Side-chain chemistry of a minibinder against a Pseudomonas pRiA4b Orf3-like domain

This site on the plasmid pRiA4b Orf3-like domain-containing protein from Pseudomonas poses a mixed chemical problem. A strand offers backbone hydrogen bonds and a neighbouring helix offers nonpolar surface, but both carry positively charged side chains that are costly to bury without a partner. All structures here are computed, and every effect on binding is inferred from those models rather than measured.

Target sequence: MATQPLLYTLHIQLEPLHFNPPIWRRLRVTGDCTLRKLHHFIQAAFGWHSSHLHEFSDGVSRFMPLDAEFMDMYDDALDDRKTKLRRVLKEAGRLRYLYDFGDSWQHVIAVEAVEP

Starting 83-residue minibinder: NNVEGKLKFVKDPEDGGLIGVIAELNGIPQEVIFFEKITEKKLKKVEEIFEKYEKKLKKAKTEKEVRKLLKEAAEEVTKVIFN

Here is the predicted structure of the unmutated complex.
Amino acid sequence: MATQPLLYTLHIQLEPLHFNPPIWRRLRVTGDCTLRKLHHFIQAAFGWHSSHLHEFSDGVSRFMPLDAEFMDMYDDALDDRKTKLRRVLKEAGRLRYLYDFGDSWQHVIAVEAVEP
Amino acid sequence: NNVEGKLKFVKDPEDGGLIGVIAELNGIPQEVIFFEKITEKKLKKVEEIFEKYEKKLKKAKTEKEVRKLLKEAAEEVTKVIFN
């Protein structure tokens, strides 16, 4: 039987936390979105243009844009186009998001709510 | 003081399709709702929500009032999108 996808409310905190005021966004997304789509949602929420490499991490695995030109460079990473949010982030979990490996814009993604 | 609340649609930078709604305070996103697709019926309801809250936002005078209105608008939009 098909079930209705869950609604995630995410708190996305830009590090370091010493910004005053702190820089964060609240996103409401379906758990069925891919991490690639989530990257684009985060970019839009922070007013950025998706012009650099990005990575998600759950502390165990890395999820990256593994286009053919990068596959050999990151052979221990998983493809972010093939990973759904609900697979890596549960009701109490956290996910890290790094944008621009040169400038190292680190974000912590925490779940505020998961609703049917 | 200048306190401006605003509701707007988000377009996918890759294909230009509507993928979300942003509620902003002084140009800074406060509530963001993303969706893969929106039906025309739901879009019309979201536009009605925008009109309702834009009138209220013009009357609001403090950041606290604006944040409350933006949160309420985001909750209504969420119910329309994900109902």

Initially, the binder's third strand pairs, through Val32 and Phe34, with the backbone of target Arg26 and Arg28, while binder Glu31 forms salt bridges with their side chains. Binder Ile19 and Phe34 meet Phe41 on the target helix, and binder Asp12 pairs with target Lys37. Each variant is built on, and compared with, the best design so far, called the working design. All edits refer to the binder.

1. The predicted verdict on p.Phe34Leu with p.Phe82Arg is greatly reduced binding. Phe34 lies against target Leu27, Val29, Phe41 and Ala44, and Phe82, on the binder's second helix, against target Leu7. Arginine would bring charge to a nonpolar contact, but the variant yields no reliable complex, so neither edit can be singled out.

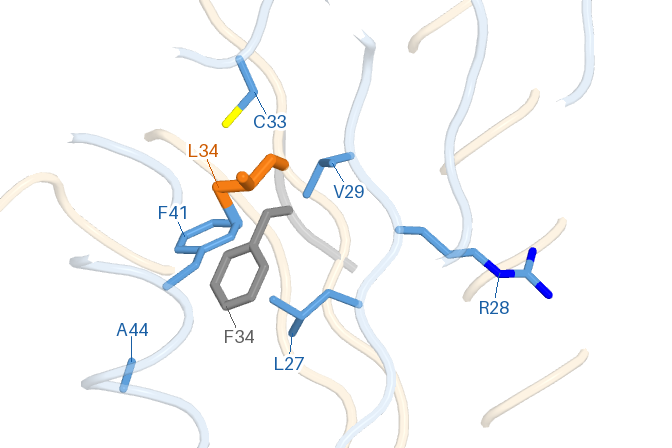
Close-up of p.Phe34Leu near target Leu27, Val29, Phe41 and Ala44, with the old side chain gray, the new one orange and target residues blue. Here and below, any dashes link polar atoms that lie close in one sampled model; only those that persist from model to model count as bonds in the text.

2. For the binder carrying p.Ile19Leu and p.Phe34Gln, predicted association is disfavored relative to the working design. Both original residues, on the second and third strands, touch target Phe41. A polar amide may suit that surface poorly, although the modelled placement is too uncertain to show new contacts.

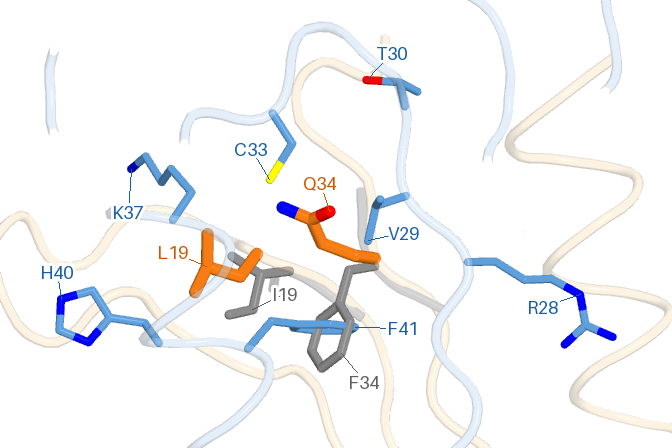
Close-up of p.Phe34Gln and p.Ile19Leu near target Arg28, Val29, Lys37 and Phe41.

3. Per the model, combining p.Gln30Arg, p.Phe34Gly and p.Phe35Val probably boosts affinity substantially. Gly34 gives up the ring's nonpolar contacts but keeps the backbone hydrogen bond to target Arg28, while Arg30 and Val35 only graze the target. Elsewhere, binder Pro13 reaches target His40, Ile22 reaches target Ala44, and Pro29 gains a backbone hydrogen bond to target Arg25. Removing the ring may let the binder settle closer, though no edit is isolated. All three are carried forward.

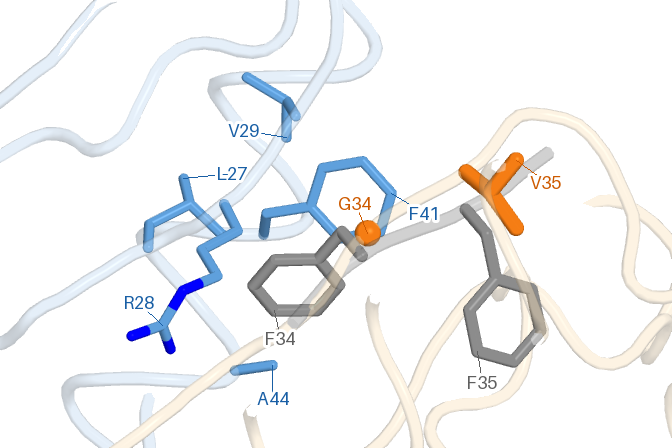
Close-up of p.Phe34Gly and p.Phe35Val near target Leu27, Val29, Phe41 and Ala44.

4. The computed verdict on p.Glu14Leu with p.Gly34Thr is much weaker binding. Leu14, in a loop, loses glutamate's faint contact with target Arg36 and His40. Thr34 adds contacts with target Val29 and Phe41 and hydrogen-bonds to the target strand, yet binder Asp12, Pro13 and Ile19 all lose their hold on the target helix. A side chain at 34 may prop the surfaces apart.

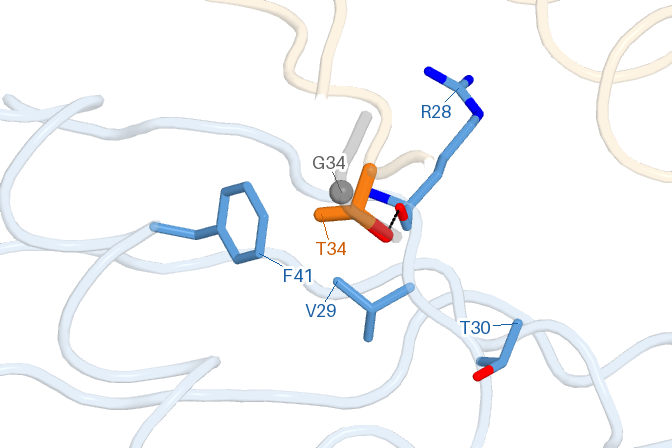
Close-up of p.Gly34Thr near target Arg28, Val29, Thr30 and Phe41.

5. With p.Pro13Ser and p.Ala74Arg, modelled association is strongly disfavored. Serine loses the proline ring's contact with target His40. Arg74, on the second helix, replaces a small residue with a positive charge beside target Arg26 and Arg28, and the salt bridge from binder Glu31 to target Arg28 disappears. Both repulsion and lost packing are plausible causes.

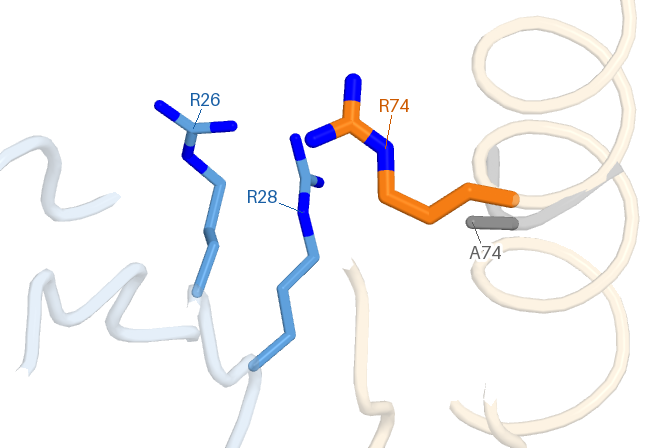
Close-up of p.Ala74Arg beside target Arg26 and Arg28.

6. Per the model, p.Glu14Gly with p.Ile22Val probably leaves affinity unchanged. Gly14 no longer brushes target Arg36 and His40, and the shorter Val22 falls short of target Ala44. The binder's salt bridges to target Lys37 also lapse, while binder Arg30 gains backbone hydrogen bonds along the target strand, perhaps in compensation. The working design is retained.

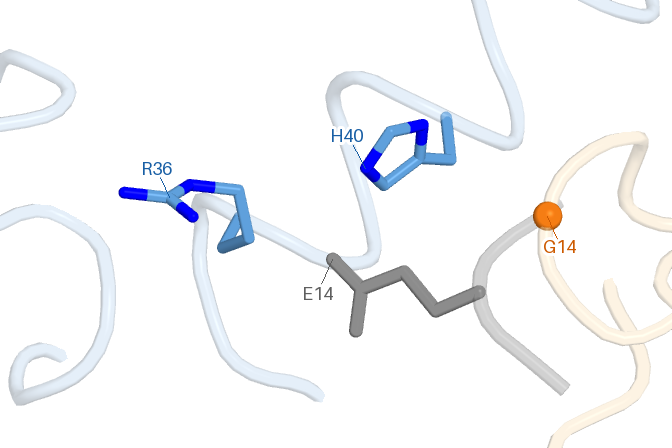
Close-up of p.Glu14Gly near target Arg36 and His40.

7. The predicted verdict on p.Glu31Lys, p.Glu36Met and p.Phe82His is sharply reduced binding. In the working design, Glu31 pairs with target Arg26 and Arg28, loop residue Glu36 with target Lys37, and Phe82 covers target Leu7, Val29 and Thr30. The edits reverse one charge, remove another and make the ring more polar. No dependable complex emerges to separate these effects.

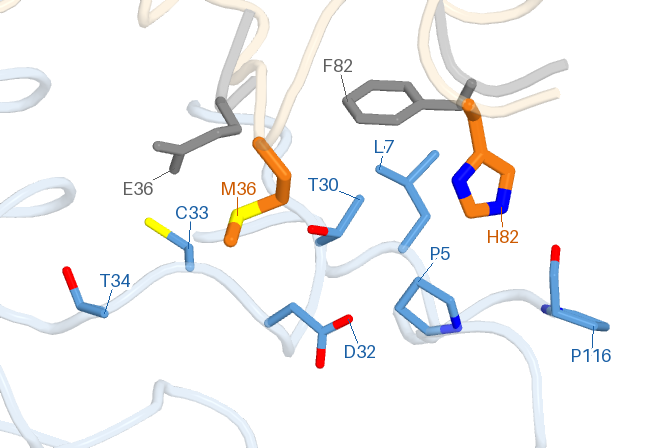
Close-up of p.Phe82His and p.Glu36Met near target Leu7, Thr30, Asp32 and Cys33.

8. For the binder carrying p.Glu36Pro and p.Phe82His, computed association is heavily disfavored. Proline forfeits the salt bridge to target Lys37 and constrains the loop. His82 still touches target Leu7 but no longer Val29 or Thr30, suggesting that the smaller, more polar ring covers this patch poorly.

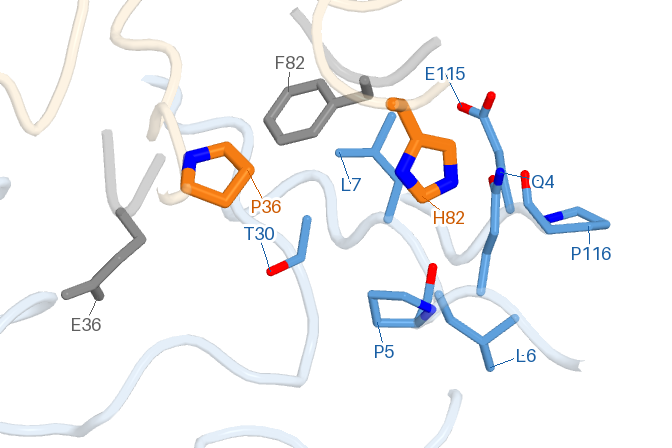
Close-up of p.Phe82His and p.Glu36Pro near target Pro5, Leu7 and Thr30.

9. Per the model, p.Val10Ala with p.Glu36Arg probably lowers affinity. Position 10, on the first strand, only skims target Ala44 in either form. Arg36 exchanges the salt bridge to target Lys37 for one to target Asp32. The new pairing may be a poor trade because it keeps a positive residue in the lysine's neighbourhood.

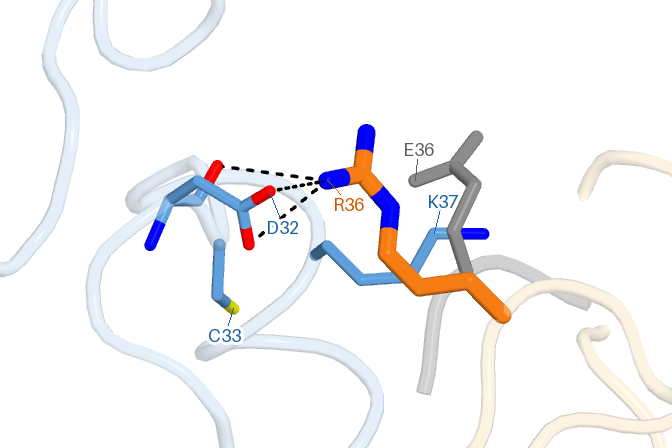
Close-up of p.Glu36Arg near target Asp32, Cys33 and Lys37.

10. The modelled verdict on p.Ile22Val with p.Glu31Pro is reduced binding. The binder shifts, Val22 leaves target Ala44, and Pro31 trades the arginine salt bridges for contacts with target Arg25, Leu27, Phe41 and Ala45. Binder Val32 loses its backbone hydrogen bond to target Arg26. Since p.Ile22Val is tolerated in variant 6, the likelier cause is proline, which lacks an amide hydrogen and fits strands poorly.

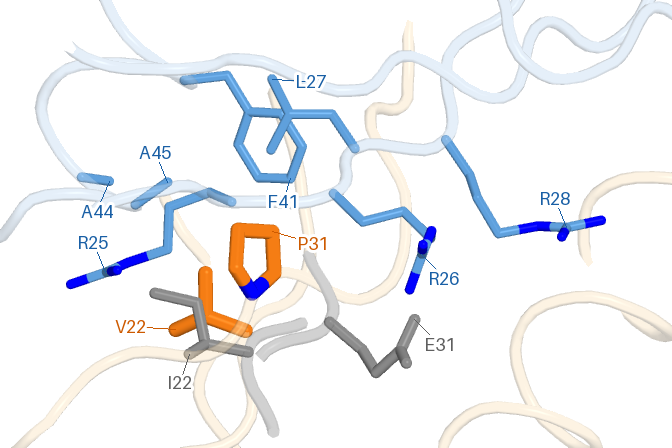
Close-up of p.Glu31Pro and p.Ile22Val near target Arg26, Leu27, Phe41 and Ala45.

11. With p.Lys11Pro and p.Val35Phe, predicted association is on par with the working design, which is kept. Position 11 makes no lasting target contact, and either residue at 35 just grazes target Phe41. Binder Glu36 loses its salt bridge at no evident cost. Restoring Phe35 so easily suggests that Val35 contributes little to the gain in variant 3.

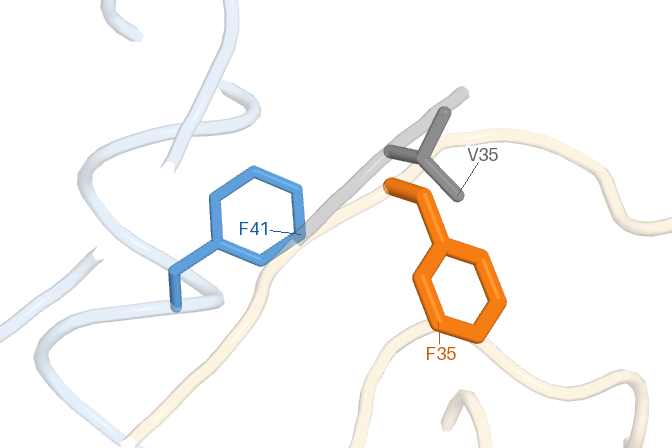
Close-up of p.Val35Phe beside target Phe41.

12. Per the model, p.Glu31Gly with p.Ala74Gln probably weakens binding. Gly31 loses the salt bridges and scarcely reaches target Arg26, while Gln74 gives up alanine's slight contact with target Arg28. Binder Ile33 and Thr78 also leave that arginine. Glycine may leave the target's arginines poorly covered and make the strand too flexible.

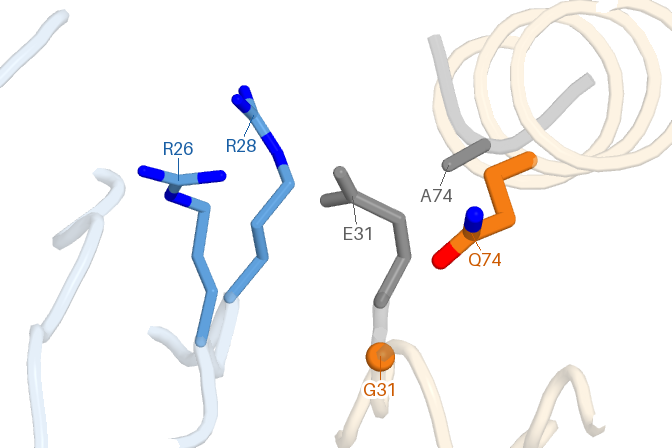
Close-up of p.Glu31Gly and p.Ala74Gln near target Arg26 and Arg28.

13. The computed verdict on p.Gly34Ser with p.Phe82Met is greatly reduced binding. Ser34 adds contacts with target Val29 and Phe41. Met82 keeps target Leu7 and gains a backbone hydrogen bond to target Gln4, but loses target Val29 and Thr30. Salt bridges to target Arg26 and Lys37 also disappear. The result echoes variants 4 and 8, so either crowding at 34 or loss of the phenyl ring could be responsible.

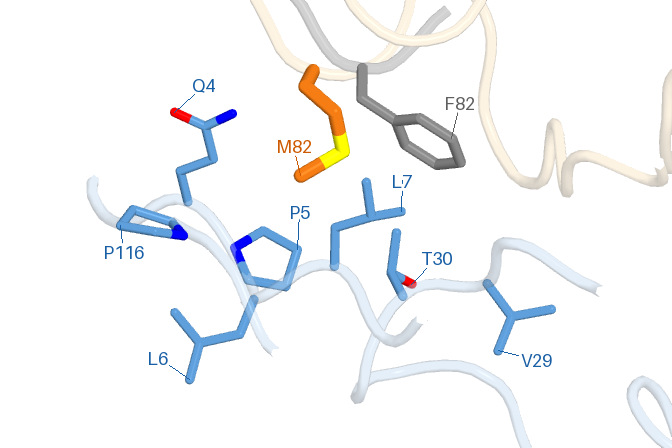
Close-up of p.Phe82Met near target Gln4, Leu7, Val29 and Thr30.

14. For the binder carrying p.Glu31Val and p.Glu36Asp, predicted association is favored over the working design. Val31 rests against target Arg26 instead of forming salt bridges, and the shorter Asp36 only brushes target Lys37. Binder Val10 replaces Ile22 against target Ala44. Valine suits strands and can lie along an arginine's aliphatic stem, but the contacts alone do not explain the gain. Both edits are carried forward.

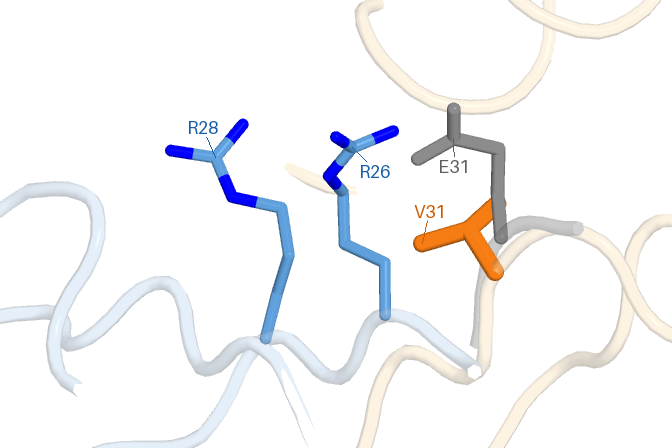
Close-up of p.Glu31Val beside target Arg26 and Arg28.

15. Per the model, p.Ile19Glu with p.Arg30Lys probably raises affinity. Ile19 touches target Lys37 and Phe41; Glu19 keeps the contact with the ring and adds a salt bridge to the lysine, although binder Glu14 loses its polar contacts. Lys30, like arginine, hardly touches target Arg26. Glutamate's short aliphatic stem and charged tip appear to match this boundary between nonpolar and basic surface. Both edits enter the working design.

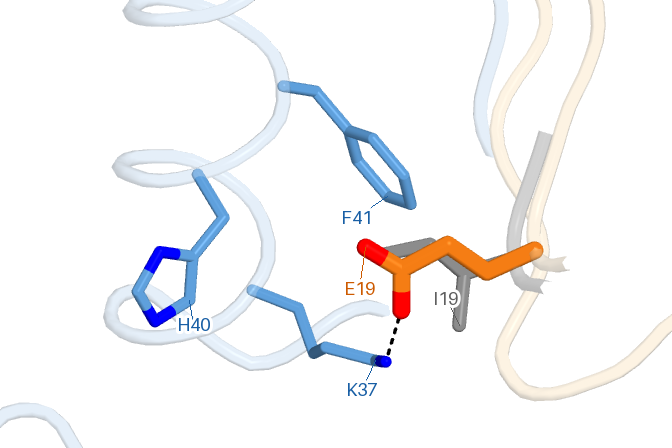
Close-up of p.Ile19Glu near target Lys37, His40 and Phe41.

16. The predicted verdict on p.Lys30Arg with p.Val31Glu is unchanged binding. Glu31 keeps contact with target Arg26 and restores salt bridges to it and to target Arg28. Arg30 gains a backbone hydrogen bond but sits near the like-charged target Arg25, and binder Val32 leaves target Phe41. Gains and losses may cancel, and neither edit is adopted.

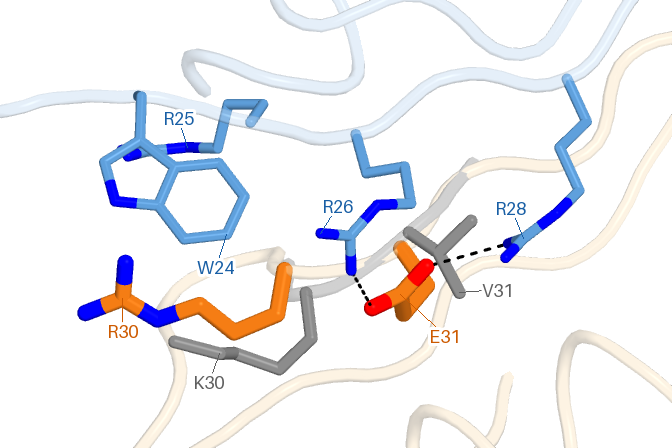
Close-up of p.Val31Glu and p.Lys30Arg near target Arg25, Arg26 and Arg28.

17. With p.Glu19Ile, p.Lys30Arg and p.Val31Glu, modelled association is disfavored. Arg30 lies against target Trp24, and Glu31 pairs with target Arg26. Ile19 retains target Phe41 but cannot pair with target Lys37, which binder Asp36 takes up instead. This design differs from variant 16 only at position 19, so the comparison supports a specific contribution from Glu19.

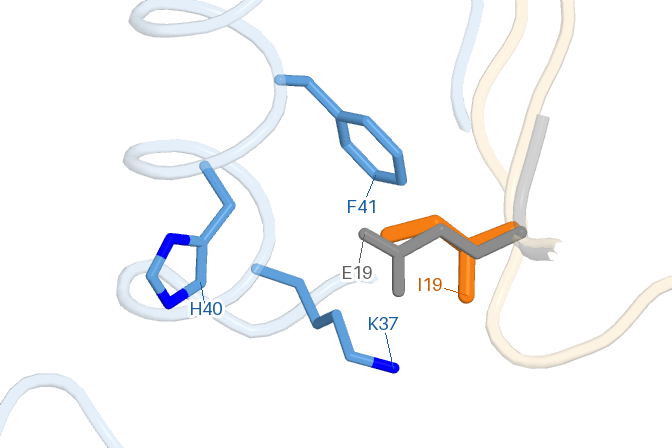
Close-up of p.Glu19Ile near target Lys37, His40 and Phe41.

18. Per the model, combining p.Ile33Leu, p.Asp36Pro and p.Phe82Asn probably lowers affinity severely. Ile33 and Asp36 only skim target Arg28 and Lys37, respectively, whereas Phe82 lies firmly against target Leu7 and Thr30. Its replacement by a small polar residue is a reasonable suspect, but proline may also distort the loop, and no trustworthy complex is obtained.

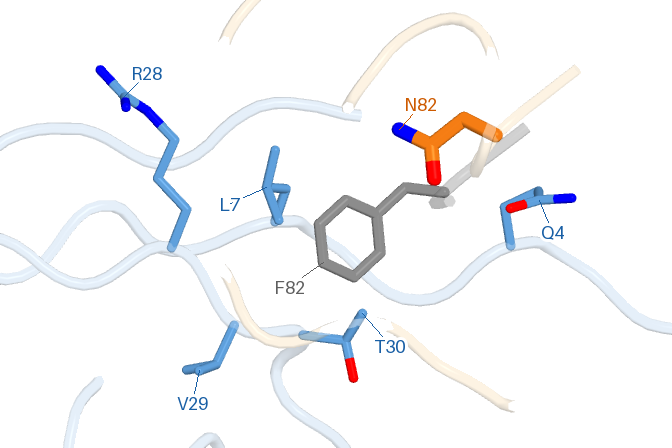
Close-up of p.Phe82Asn near target Leu7, Val29 and Thr30.

The best design overall is variant 15, which has a confidently modelled interface and is predicted to bind far better than the start. Its net edits are p.Ile19Glu, p.Gln30Lys, p.Glu31Val, p.Phe34Gly, p.Phe35Val and p.Glu36Asp.

Final sequence: NNVEGKLKFVKDPEDGGLEGVIAELNGIPKVVIGVDKITEKKLKKVEEIFEKYEKKLKKAKTEKEVRKLLKEAAEEVTKVIFN

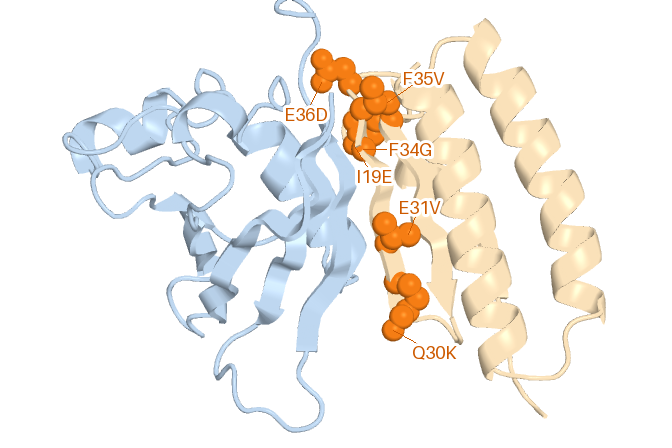
The whole final complex, with the target pale blue, the binder pale orange and side chains that differ from the start as orange spheres.

The predictions favor a binder strand that pairs with the backbone of target Arg26 and Arg28 through Val32 and Gly34, with Val32 also covering target Leu27, Phe41 and Ala45. Against the target helix, they favor small nonpolar contacts from Val10, Pro13 and Pro29, and acidic partners for target Lys37 from Asp12 and especially Glu19, the best-isolated contribution. Position 31 accepts valine or glutamate, and Phe82 covers target Leu7 and Thr30.

The predictions disfavor a side chain at binder position 34, replacement of Phe82, proline or glycine at 31, proline at 36, and positive charge at 31, 36 or 74, near the target's basic residues. These cautions rest on combined edits and remain inferences. Across the series, the models appear to reward an intact strand pairing and well-placed charges more than added contacts alone.